# Fitting an antibody Fv to a DUF1059 domain-containing protein

This site on a bacterial DUF1059 domain-containing protein poses a mixed chemical problem. One helix displays acidic and basic side chains close together, while the following loop and helix offer mostly alanine, proline and other aliphatic groups. A binder has to cover the nonpolar surface while compensating the polar groups that it takes away from water.

Target sequence: MASKPYKQLGCLDVDPKGGCAFQVRAETEDEVLRLTGEHAKLCHKLTAIPPEMAAKVKAAIKTVSVEA

Starting Fv: VH: QVQLVQSGAEVKKPGSSVKVSCKASGYTVSLWEMHWVRQAPGQGLEWIGYILAYRGEIEYNQKFKDKATITADESTNTAYMELSSLRSEDTAVYYCARANFYFDYWGQGTLVTVSS VL: DIQMTQSPSTLSASVGDRVTITCSASSSVLAVHWYQQKPGKAPKLLIYTVNVLESGVPARFSGSGSGTEFTLTISSLQPDDFATYYCHQLDNNRSTFGQGTKVEVK

A model of the two together, with the target as the first chain:
């Protein structure tokens, strides 16, 4: 079966001790960032991204291969 | 390949209205915040308001609450801002900008000139 | 609303100079973003969330700060860097810009 690269980010990738298991996998980094941002606003009540978190988010987005 | 393309320059008389469009490509306009910003000649940037259509969220800078009306049309993937009761001090370049905590993409700007 | 005050308003510099622009907020903000604007063009995101460079932005640009005081630094000014720079805060979907700093050739 062919595999296809996807972008992935989860709360545990940014805050390993935070206890939030939310994660997103999508075709583009753009979509991953939008969906993670929405989760942060609605579920973590963030009104802005703290600077220390922004660098972790950028570094933590990974590419995973998904078999179709 | 996110791109925001705005409608062309407008010359308007005082008291009239204008509707500026911002057509998005490369993403779904209703799923992202769309902000509007103006820049009067020789001046800085001034925030007008935003829409996040999928949640029905619209907010305005108090200064523009009775001046601007922000909308979006998902079927054409286009955001709009209408300015009413135009005055000469409304002469400015008007920008749309997409946001997710910061403005990552901007339209090219639309010059609205209000003169008698 | 939070006021953002930039200094200086205009900065004359030569290629190779180190340039520092400051941005002061009227009350504490979590993050400040920086945009570059050239004449006749839309602003362009340069740095987001204090110190994260947007993709394609040269490493000579950096940002720092916290609380109410933030800076943008260009370590060695290049010809392409003559432009106007704006600081920006976007908290709870409400936005405020600094007045701008024009960096011009000495």
């Amino acid at each position: 079966m062919a595999s296809k690269p996807y972008k992935q980010l989860g709360c545990l990738d940014v805050d390993p001790k935070g206890g939030c298991a939310f994660q997103v996998r999508a075709e583009t980094e753009d979509e991953v960032l939008r969906l993670t941002g929405e989760h942060a606003k609605l579920c973590h009540k963030l009104t802005a991204i703290p600077p220390e978190m922004a660098a972790k988010v950028k570094a933590a987005i990974k590419t995973v291969s998904v078999e179709a | 390949q996110v791109q925001l393309v705005q409608s062309g320059a407008e010359v308007k008389k005082p008291g009239s209205s204008v509707k500026v469009s911002c057509k998005a490509s490369g993403y779904t306009v209703s799923l992202w915040e769309m902000h509007w910003v103006r820049q009067a000649p020789g001046q800085g940037l001034e925030w007008i308001g935003y829409i996040l259509a999928y949640r029905g969220e619209i907010e305005y800078n108090q200064k523009f609450k009775d001046k601007a009306t922000i909308t979006a049309d998902e079927s054409t993937n286009t955001a709009y801002m209408e300015l009413s009761s135009l005055r000469s001090e409304d002469t400015a370049v008007y920008y749309c900008a997409r946001a997710n905590f910061y403005f990552d993409y901007w339209g090219q700007g639309t010059l609205v000139t209000v003169s008698s | 609303d939070i006021q953002m005050t930039q200094s200086p308003s205009t900065l004359s510099a030569s290629v190779g100079d180190r340039v520092t622009i400051t941005c002061s907020a009227s009350s504490s903000v979590l993050a400040v973003h920086w945009y570059q604007q050239k004449p006749g063009k839309a602003p362009k995101l340069l740095i987001y969330t204090v110190n994260v460079l947007e993709s394609g932005v040269p490493a000579r640009f950096s940002g720092s700060g916290s609380g109410t005081e933030f800076t943008l630094t260009i370590s060695s000014l290049q010809p392409d860097d003559f432009a106007t720079y704006y600081c920006h805060q976007l908290d709870n979907n409400r936005s405020t810009f600094g007045q701008g700093t024009k960096v011009e050739v000495k």

All structures and outcomes here come from computational prediction, and none has been measured. Residues are numbered sequentially along each chain, not by an antibody scheme. Each variant is made from, and compared with, the best design so far, called the parent.

## Light-chain D to Q at position 91

In the starting design, light-chain D91 in CDR-L3 forms a hydrogen bond with T47 in the target's loop. With glutamine in its place, the modelled interface improves, and this variant becomes the parent.

Q91 only grazes target T47 and A48, and light-chain V52 eases away from target A54, so the contacts do not explain the gain. Possibly a neutral amide costs less than a carboxylate to shield from water beside this uncharged loop.

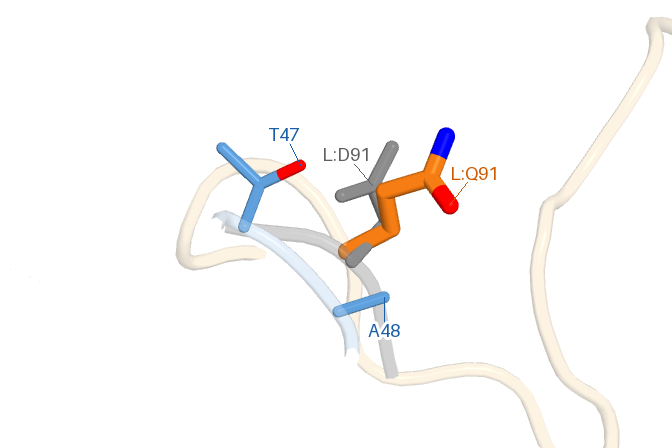
Light-chain D to Q at position 91 near target T47 and A48, with the old side chain in gray, the new one in orange and target residues in blue. Only one of the repeated predictions is pictured each time, with dashes for its possible hydrogen bonds; the description keeps to bonds found in a majority of the models.

## Heavy-chain N to D at position 100

Heavy-chain N100 in CDR-H3 hydrogen-bonds to the backbone of target L33 and rests against target R34. The edit to aspartate is predicted to be severely damaging, and the parent stays.

The variant cannot be placed reliably on the target. Aspartate has nearly the shape of asparagine but cannot donate a hydrogen bond, so it probably leaves a negative charge facing a backbone carbonyl.

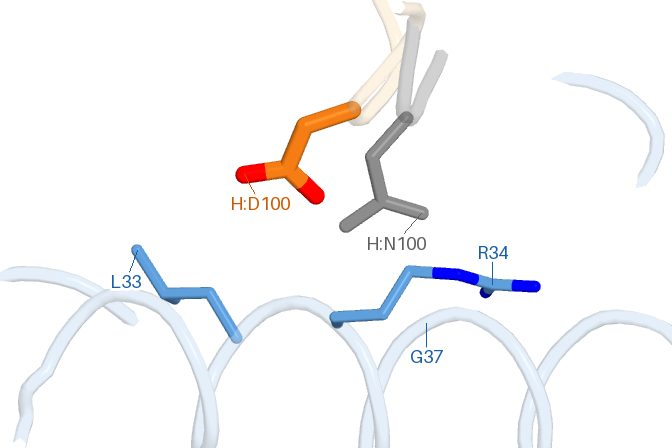
Heavy-chain N to D at position 100, overlaid on the parent's pose, with target L33, R34 and G37.

## Light-chain V to M at position 52

Light-chain V52 in CDR-L2 makes only glancing contact with target A54 and K58. Computed binding goes up sharply with methionine, and the edit is carried forward.

M52 lies against target A54, A55 and K58. Its longer, flexible side chain seems to span a gap that valine leaves open, reaching the alanine methyl groups and perhaps the hydrocarbon stem of the lysine.

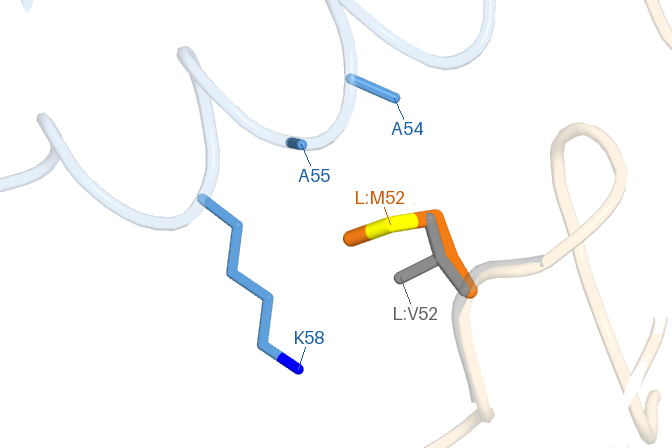
Light-chain V to M at position 52, with target A54, A55 and K58.

## Heavy-chain N to S at position 100

In the current parent, heavy-chain N100 hydrogen-bonds to target R34 as well as to the L33 backbone, and still leans on R34. With serine, the modelled interface deteriorates greatly, so asparagine is retained.

No dependable binding arrangement emerges. Serine can donate a hydrogen bond, but it is likely too short to reach the same partners, which suggests that polarity alone is insufficient here.

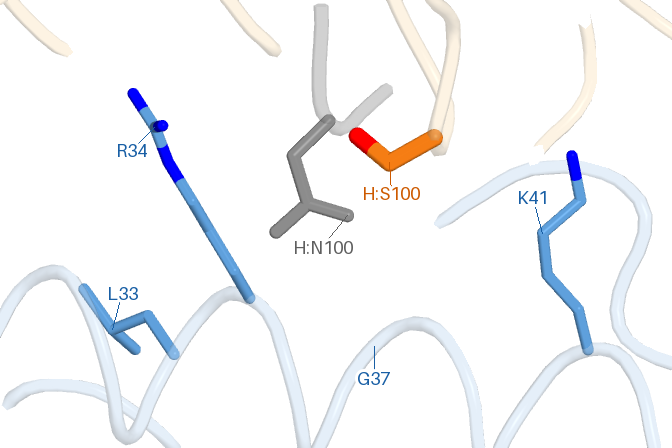
Heavy-chain N to S at position 100, with target L33, R34, G37 and K41.

## Heavy-chain L to G at position 52

Heavy-chain L52 in CDR-H2 just brushes target R34 and E38. The glycine variant is predicted to bind far more weakly and is set aside.

G52 has no consistent contact with the target, and nearby heavy-chain Y54 loses its hydrogen bond to target E38. Leucine may therefore matter mainly as a support for its loop, a role that flexible glycine, with no side chain, would fill poorly.

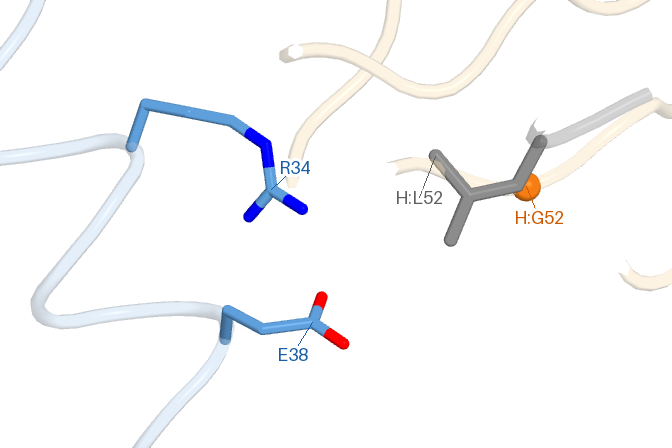
Heavy-chain L to G at position 52, with target R34 and E38.

## Heavy-chain F to M at position 101

Heavy-chain F101 in CDR-H3 sits against G37 and K41 of the target's charged helix and A48 and I49 of its loop. Methionine sends computed binding steeply down, and the parent is unchanged.

The model leaves the variant's placement uncertain. Methionine is also hydrophobic, but a thin, mobile chain probably cannot replace a broad, rigid ring over the surface that target G37 leaves open.

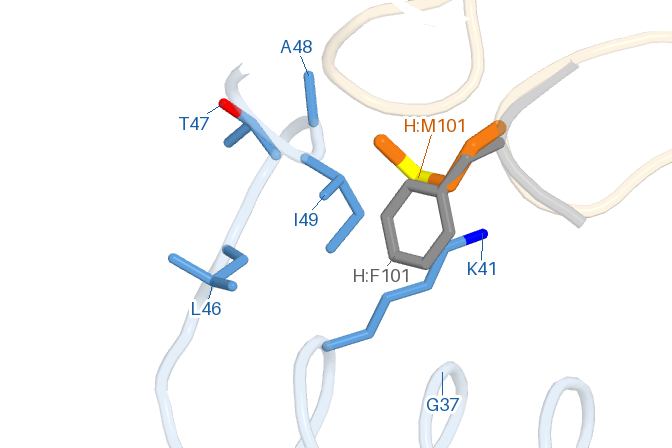
Heavy-chain F to M at position 101, overlaid on the parent's pose, with target G37, K41 and L46 through I49.

## Heavy-chain F to G at position 101

This edit removes the whole side chain with which heavy-chain F101 touches target G37, K41, A48 and I49. It is predicted to be highly damaging and is not kept.

There is no trustworthy complex from which to read new contacts. Losing the ring presumably empties the space between the target's helix and loop, and glycine may also loosen CDR-H3.

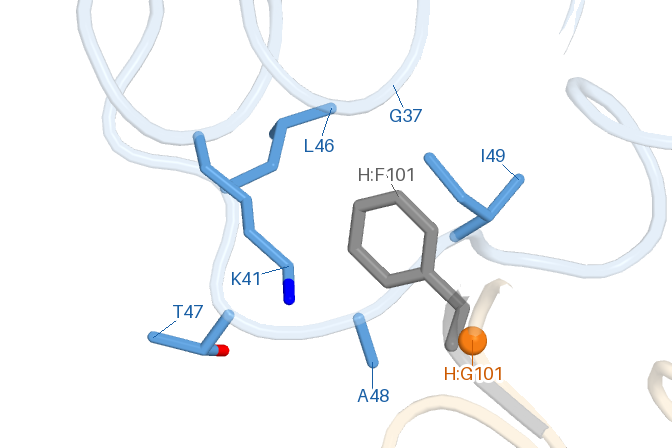
Heavy-chain F to G at position 101, overlaid on the parent's pose, with target G37, K41 and L46 through I49.

## Light-chain N to S at position 92

Light-chain N92 in CDR-L3 rests on target T47, and the two share a hydrogen bond between their backbones. The serine variant is predicted to bind more weakly, so N92 stays.

S92 keeps only a faint contact with T47, and the hydrogen bond is gone. Serine has the same backbone groups, so the asparagine side chain probably helps to hold them in position.

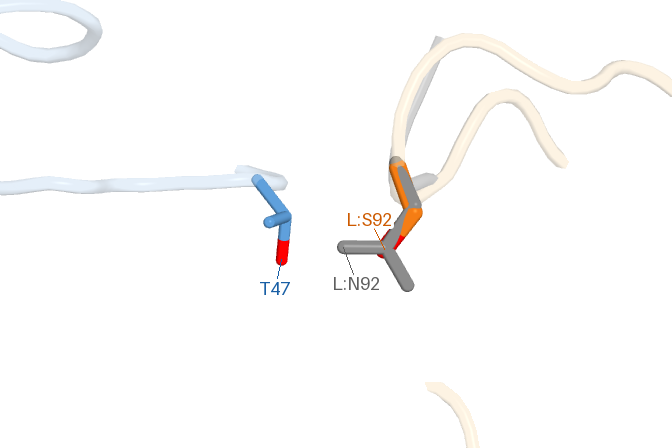
Light-chain N to S at position 92, with target T47.

## Heavy-chain R to K at position 55

Heavy-chain R55 in CDR-H2 forms a salt bridge with target E38. When lysine replaces it, computed binding goes down, and the edit is dropped.

K55 makes the same salt bridge, so the contacts offer no clear explanation. Arginine's flat guanidinium group may simply meet the carboxylate with better geometry than lysine's amine does.

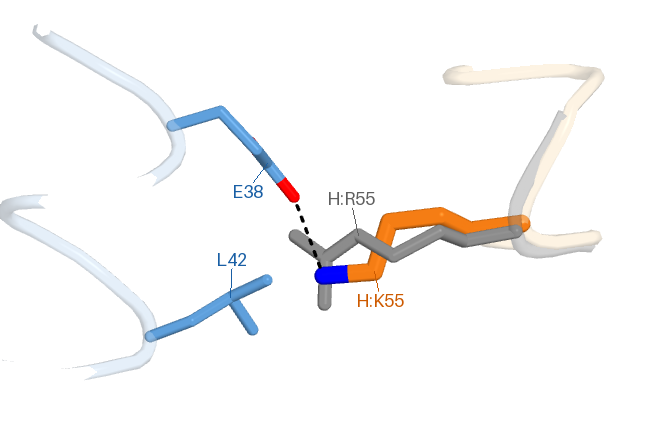
Heavy-chain R to K at position 55, with target E38 and L42.

## Heavy-chain F to V at position 101

Here valine replaces the heavy-chain F101 ring that spans target G37, K41, A48 and I49. The modelled interface deteriorates severely, and the parent keeps phenylalanine.

The prediction does not settle on a credible pose. Valine is short and branches near the backbone, so it probably cannot reach helix and loop together. Taken with methionine and glycine, this points to a need for the ring's size and shape.

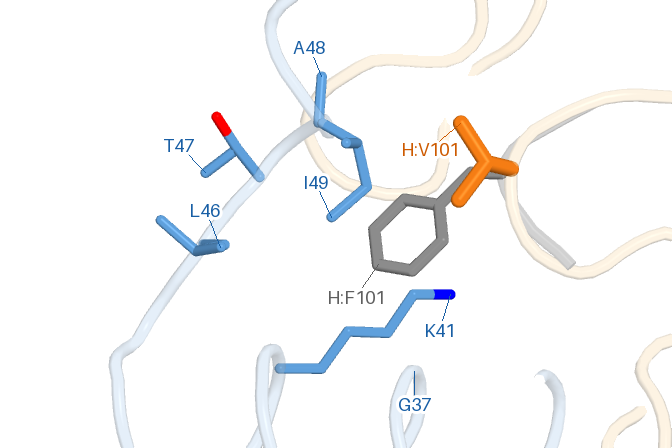
Heavy-chain F to V at position 101, overlaid on the parent's pose, with target G37, K41 and L46 through I49.

## Heavy-chain N to I at position 100

Isoleucine puts a hydrocarbon where heavy-chain N100 hydrogen-bonds to target R34 and the L33 backbone. This variant is predicted to bind much more weakly and is discarded.

Its position on the target is unresolved. The isoleucine side chain cannot form hydrogen bonds, so, like aspartate and serine, it probably fails to bring a donor to the target backbone.

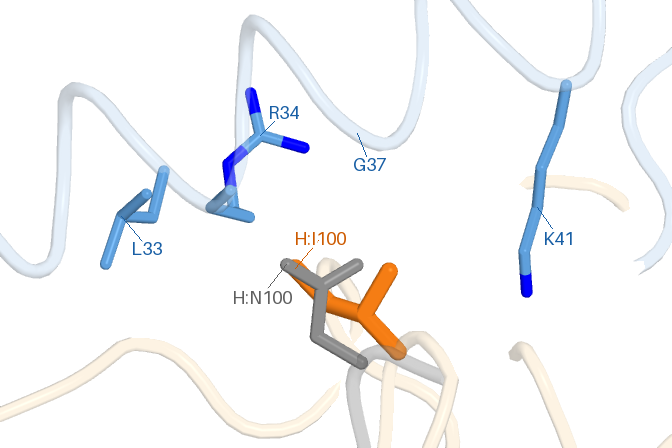
Heavy-chain N to I at position 100, with target L33, R34, G37 and K41.

## Heavy-chain L to R at position 52

This edit introduces a long, positively charged side chain where heavy-chain L52 lightly touches target R34 and E38. Computed binding goes down by a wide margin, and leucine remains.

No reliable pose is found. Arginine could in principle pair with target E38, but it would also lie near the positive R34 and K41. Both it and glycine may disturb a local fit that depends on a compact nonpolar residue.

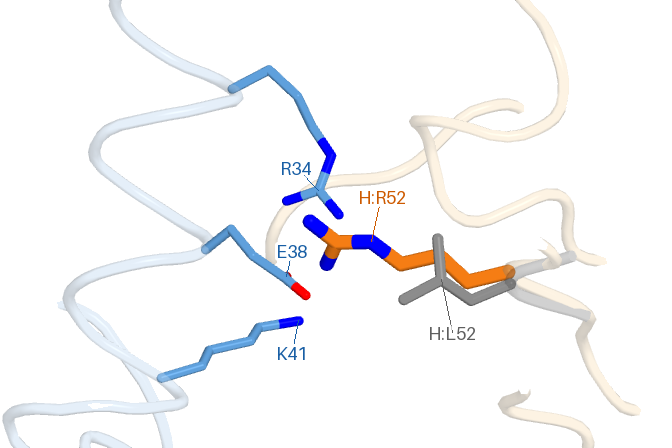
Heavy-chain L to R at position 52, overlaid on the parent's pose, with target R34, E38 and K41.

## Light-chain L to F at position 90

Light-chain L90 in CDR-L3 has only marginal contact with target T47. Phenylalanine here is predicted to be damaging, and the parent stands.

F90 is equally marginal against T47, while light-chain T49 gains contact with target I49. These contacts do not account for the loss. The larger ring may crowd its neighbours within the Fv.

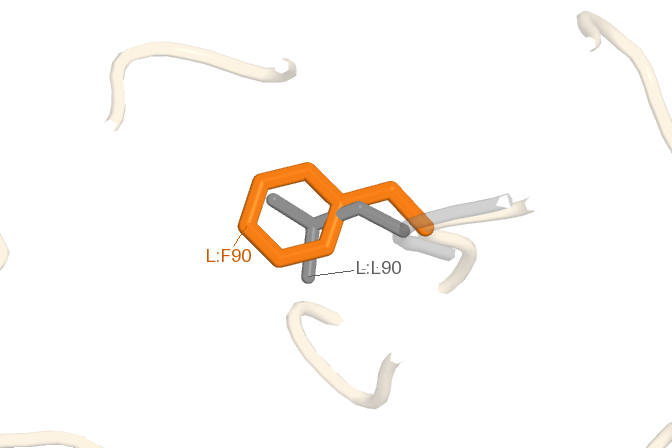
Light-chain L to F at position 90, with no target residue near enough to be drawn.

## Heavy-chain L to P at position 31

Heavy-chain L31 in CDR-H1 uses its backbone to hydrogen-bond with target R34. With proline, the Fv is predicted to bind far more weakly, and the edit is not adopted.

The complex is too uncertain to show whether that bond survives. Proline restricts backbone angles and lacks an amide hydrogen, so it may reshape the loop that presents both this residue and heavy-chain W32 to the target.

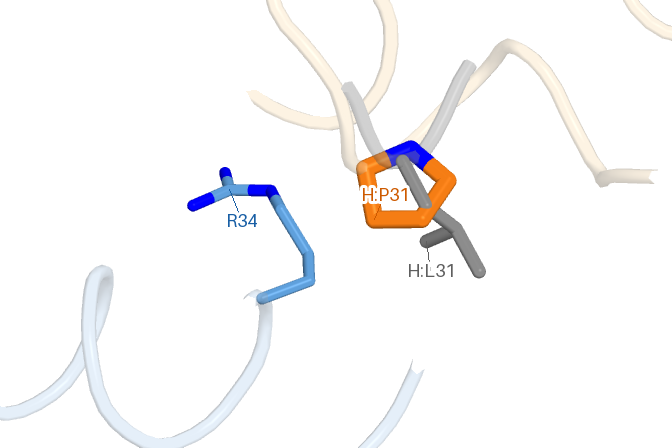
Heavy-chain L to P at position 31, overlaid on the parent's pose, with target R34.

## Light-chain T to S at position 49

Light-chain T49 in CDR-L2 sits against target P51 and A54, and serine keeps its hydroxyl while removing its methyl group. The edit is predicted to be advantageous, and the variant becomes the parent.

S49 trades those contacts for a hydrogen bond to the backbone of target I49, and heavy-chain F101 gains contact with target L46. Without the methyl group, the hydroxyl is probably freer to turn toward the backbone, which may let the target's loop settle more closely.

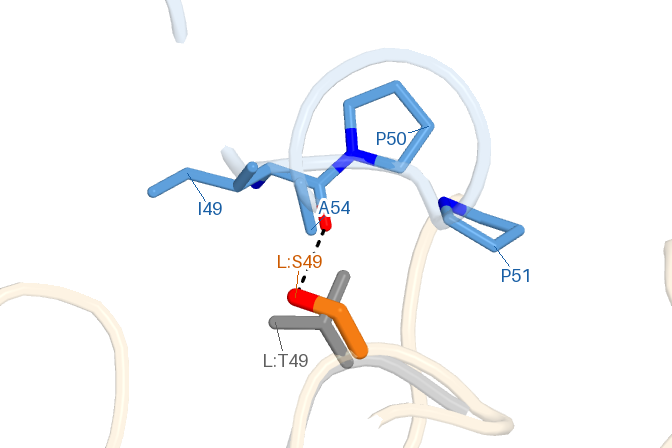
Light-chain T to S at position 49, with target I49, P50, P51 and A54.

## Light-chain L to V at position 30

Light-chain L30 in CDR-L1 lies against target A48. Valine is predicted to be tolerated, leaving computed binding about the same, and the parent retains leucine.

V30 touches both A48 and P50 of the target. Either aliphatic side chain seems able to cover this patch, and the added contact brings no evident gain.

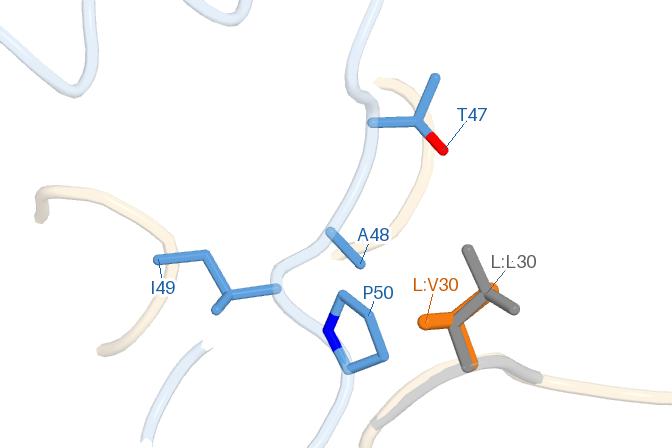
Light-chain L to V at position 30, with target T47, A48, I49 and P50.

## Heavy-chain N to W at position 100

Tryptophan places a large indole where heavy-chain N100 rests on target R34 and hydrogen-bonds to it and to the L33 backbone. The modelled interface deteriorates, though less than with the other replacements here, and asparagine stays.

W100 preserves the bond to the L33 backbone and lies against target L33, G37 and I49, but gives up the R34 contacts. Its ring NH probably stands in for the asparagine amide. That fits the idea that a donor with enough reach matters most, while extra nonpolar contact seems not to make up for losing R34.

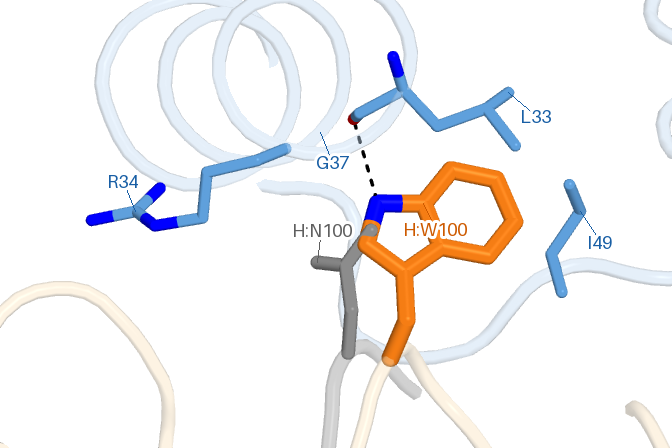
Heavy-chain N to W at position 100, with target L33, R34, G37 and I49.

## The resulting design

The best design carries three light-chain edits: D to Q at position 91, V to M at position 52 and T to S at position 49. It is predicted to bind much more tightly than the starting Fv, and its interface is modelled with confidence.

Final Fv: VH: QVQLVQSGAEVKKPGSSVKVSCKASGYTVSLWEMHWVRQAPGQGLEWIGYILAYRGEIEYNQKFKDKATITADESTNTAYMELSSLRSEDTAVYYCARANFYFDYWGQGTLVTVSS VL: DIQMTQSPSTLSASVGDRVTITCSASSSVLAVHWYQQKPGKAPKLLIYSVNMLESGVPARFSGSGSGTEFTLTISSLQPDDFATYYCHQLQNNRSTFGQGTKVEVK

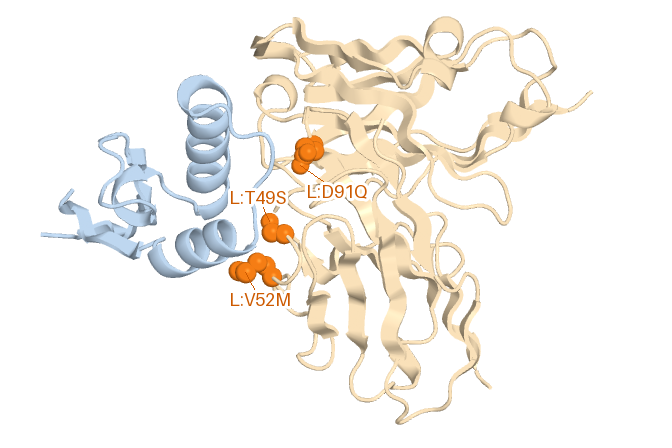
The whole final complex, with the target in pale blue, the binder in pale orange and the side chains that differ from the start as orange spheres.

## What this target wants from a binder

The predictions favor an interface anchored by CDR-H3. Heavy-chain position 100 does best with asparagine, which reaches both the target L33 backbone and R34, and position 101 with a phenylalanine ring between the target's helix and loop.

Along the charged helix, they favor leucine at heavy-chain positions 31 and 52, probably for loop shape. Arginine is preferred to lysine at heavy-chain position 55, although in the final model it rests on target L42 without the E38 salt bridge. Heavy-chain E33 and R98 pair with target K41 and D30, respectively, but no variant tests them.

On the light chain, the predictions favor a long nonpolar side chain at position 52, a small hydroxyl at 49, neutral glutamine over aspartate at 91, and asparagine over serine at 92. Position 30 accepts leucine or valine.

They disfavor shrinking heavy-chain F101, giving up the hydrogen bonds of heavy-chain N100, proline at heavy-chain position 31, glycine or arginine at heavy-chain position 52, and a bulky ring at light-chain position 90.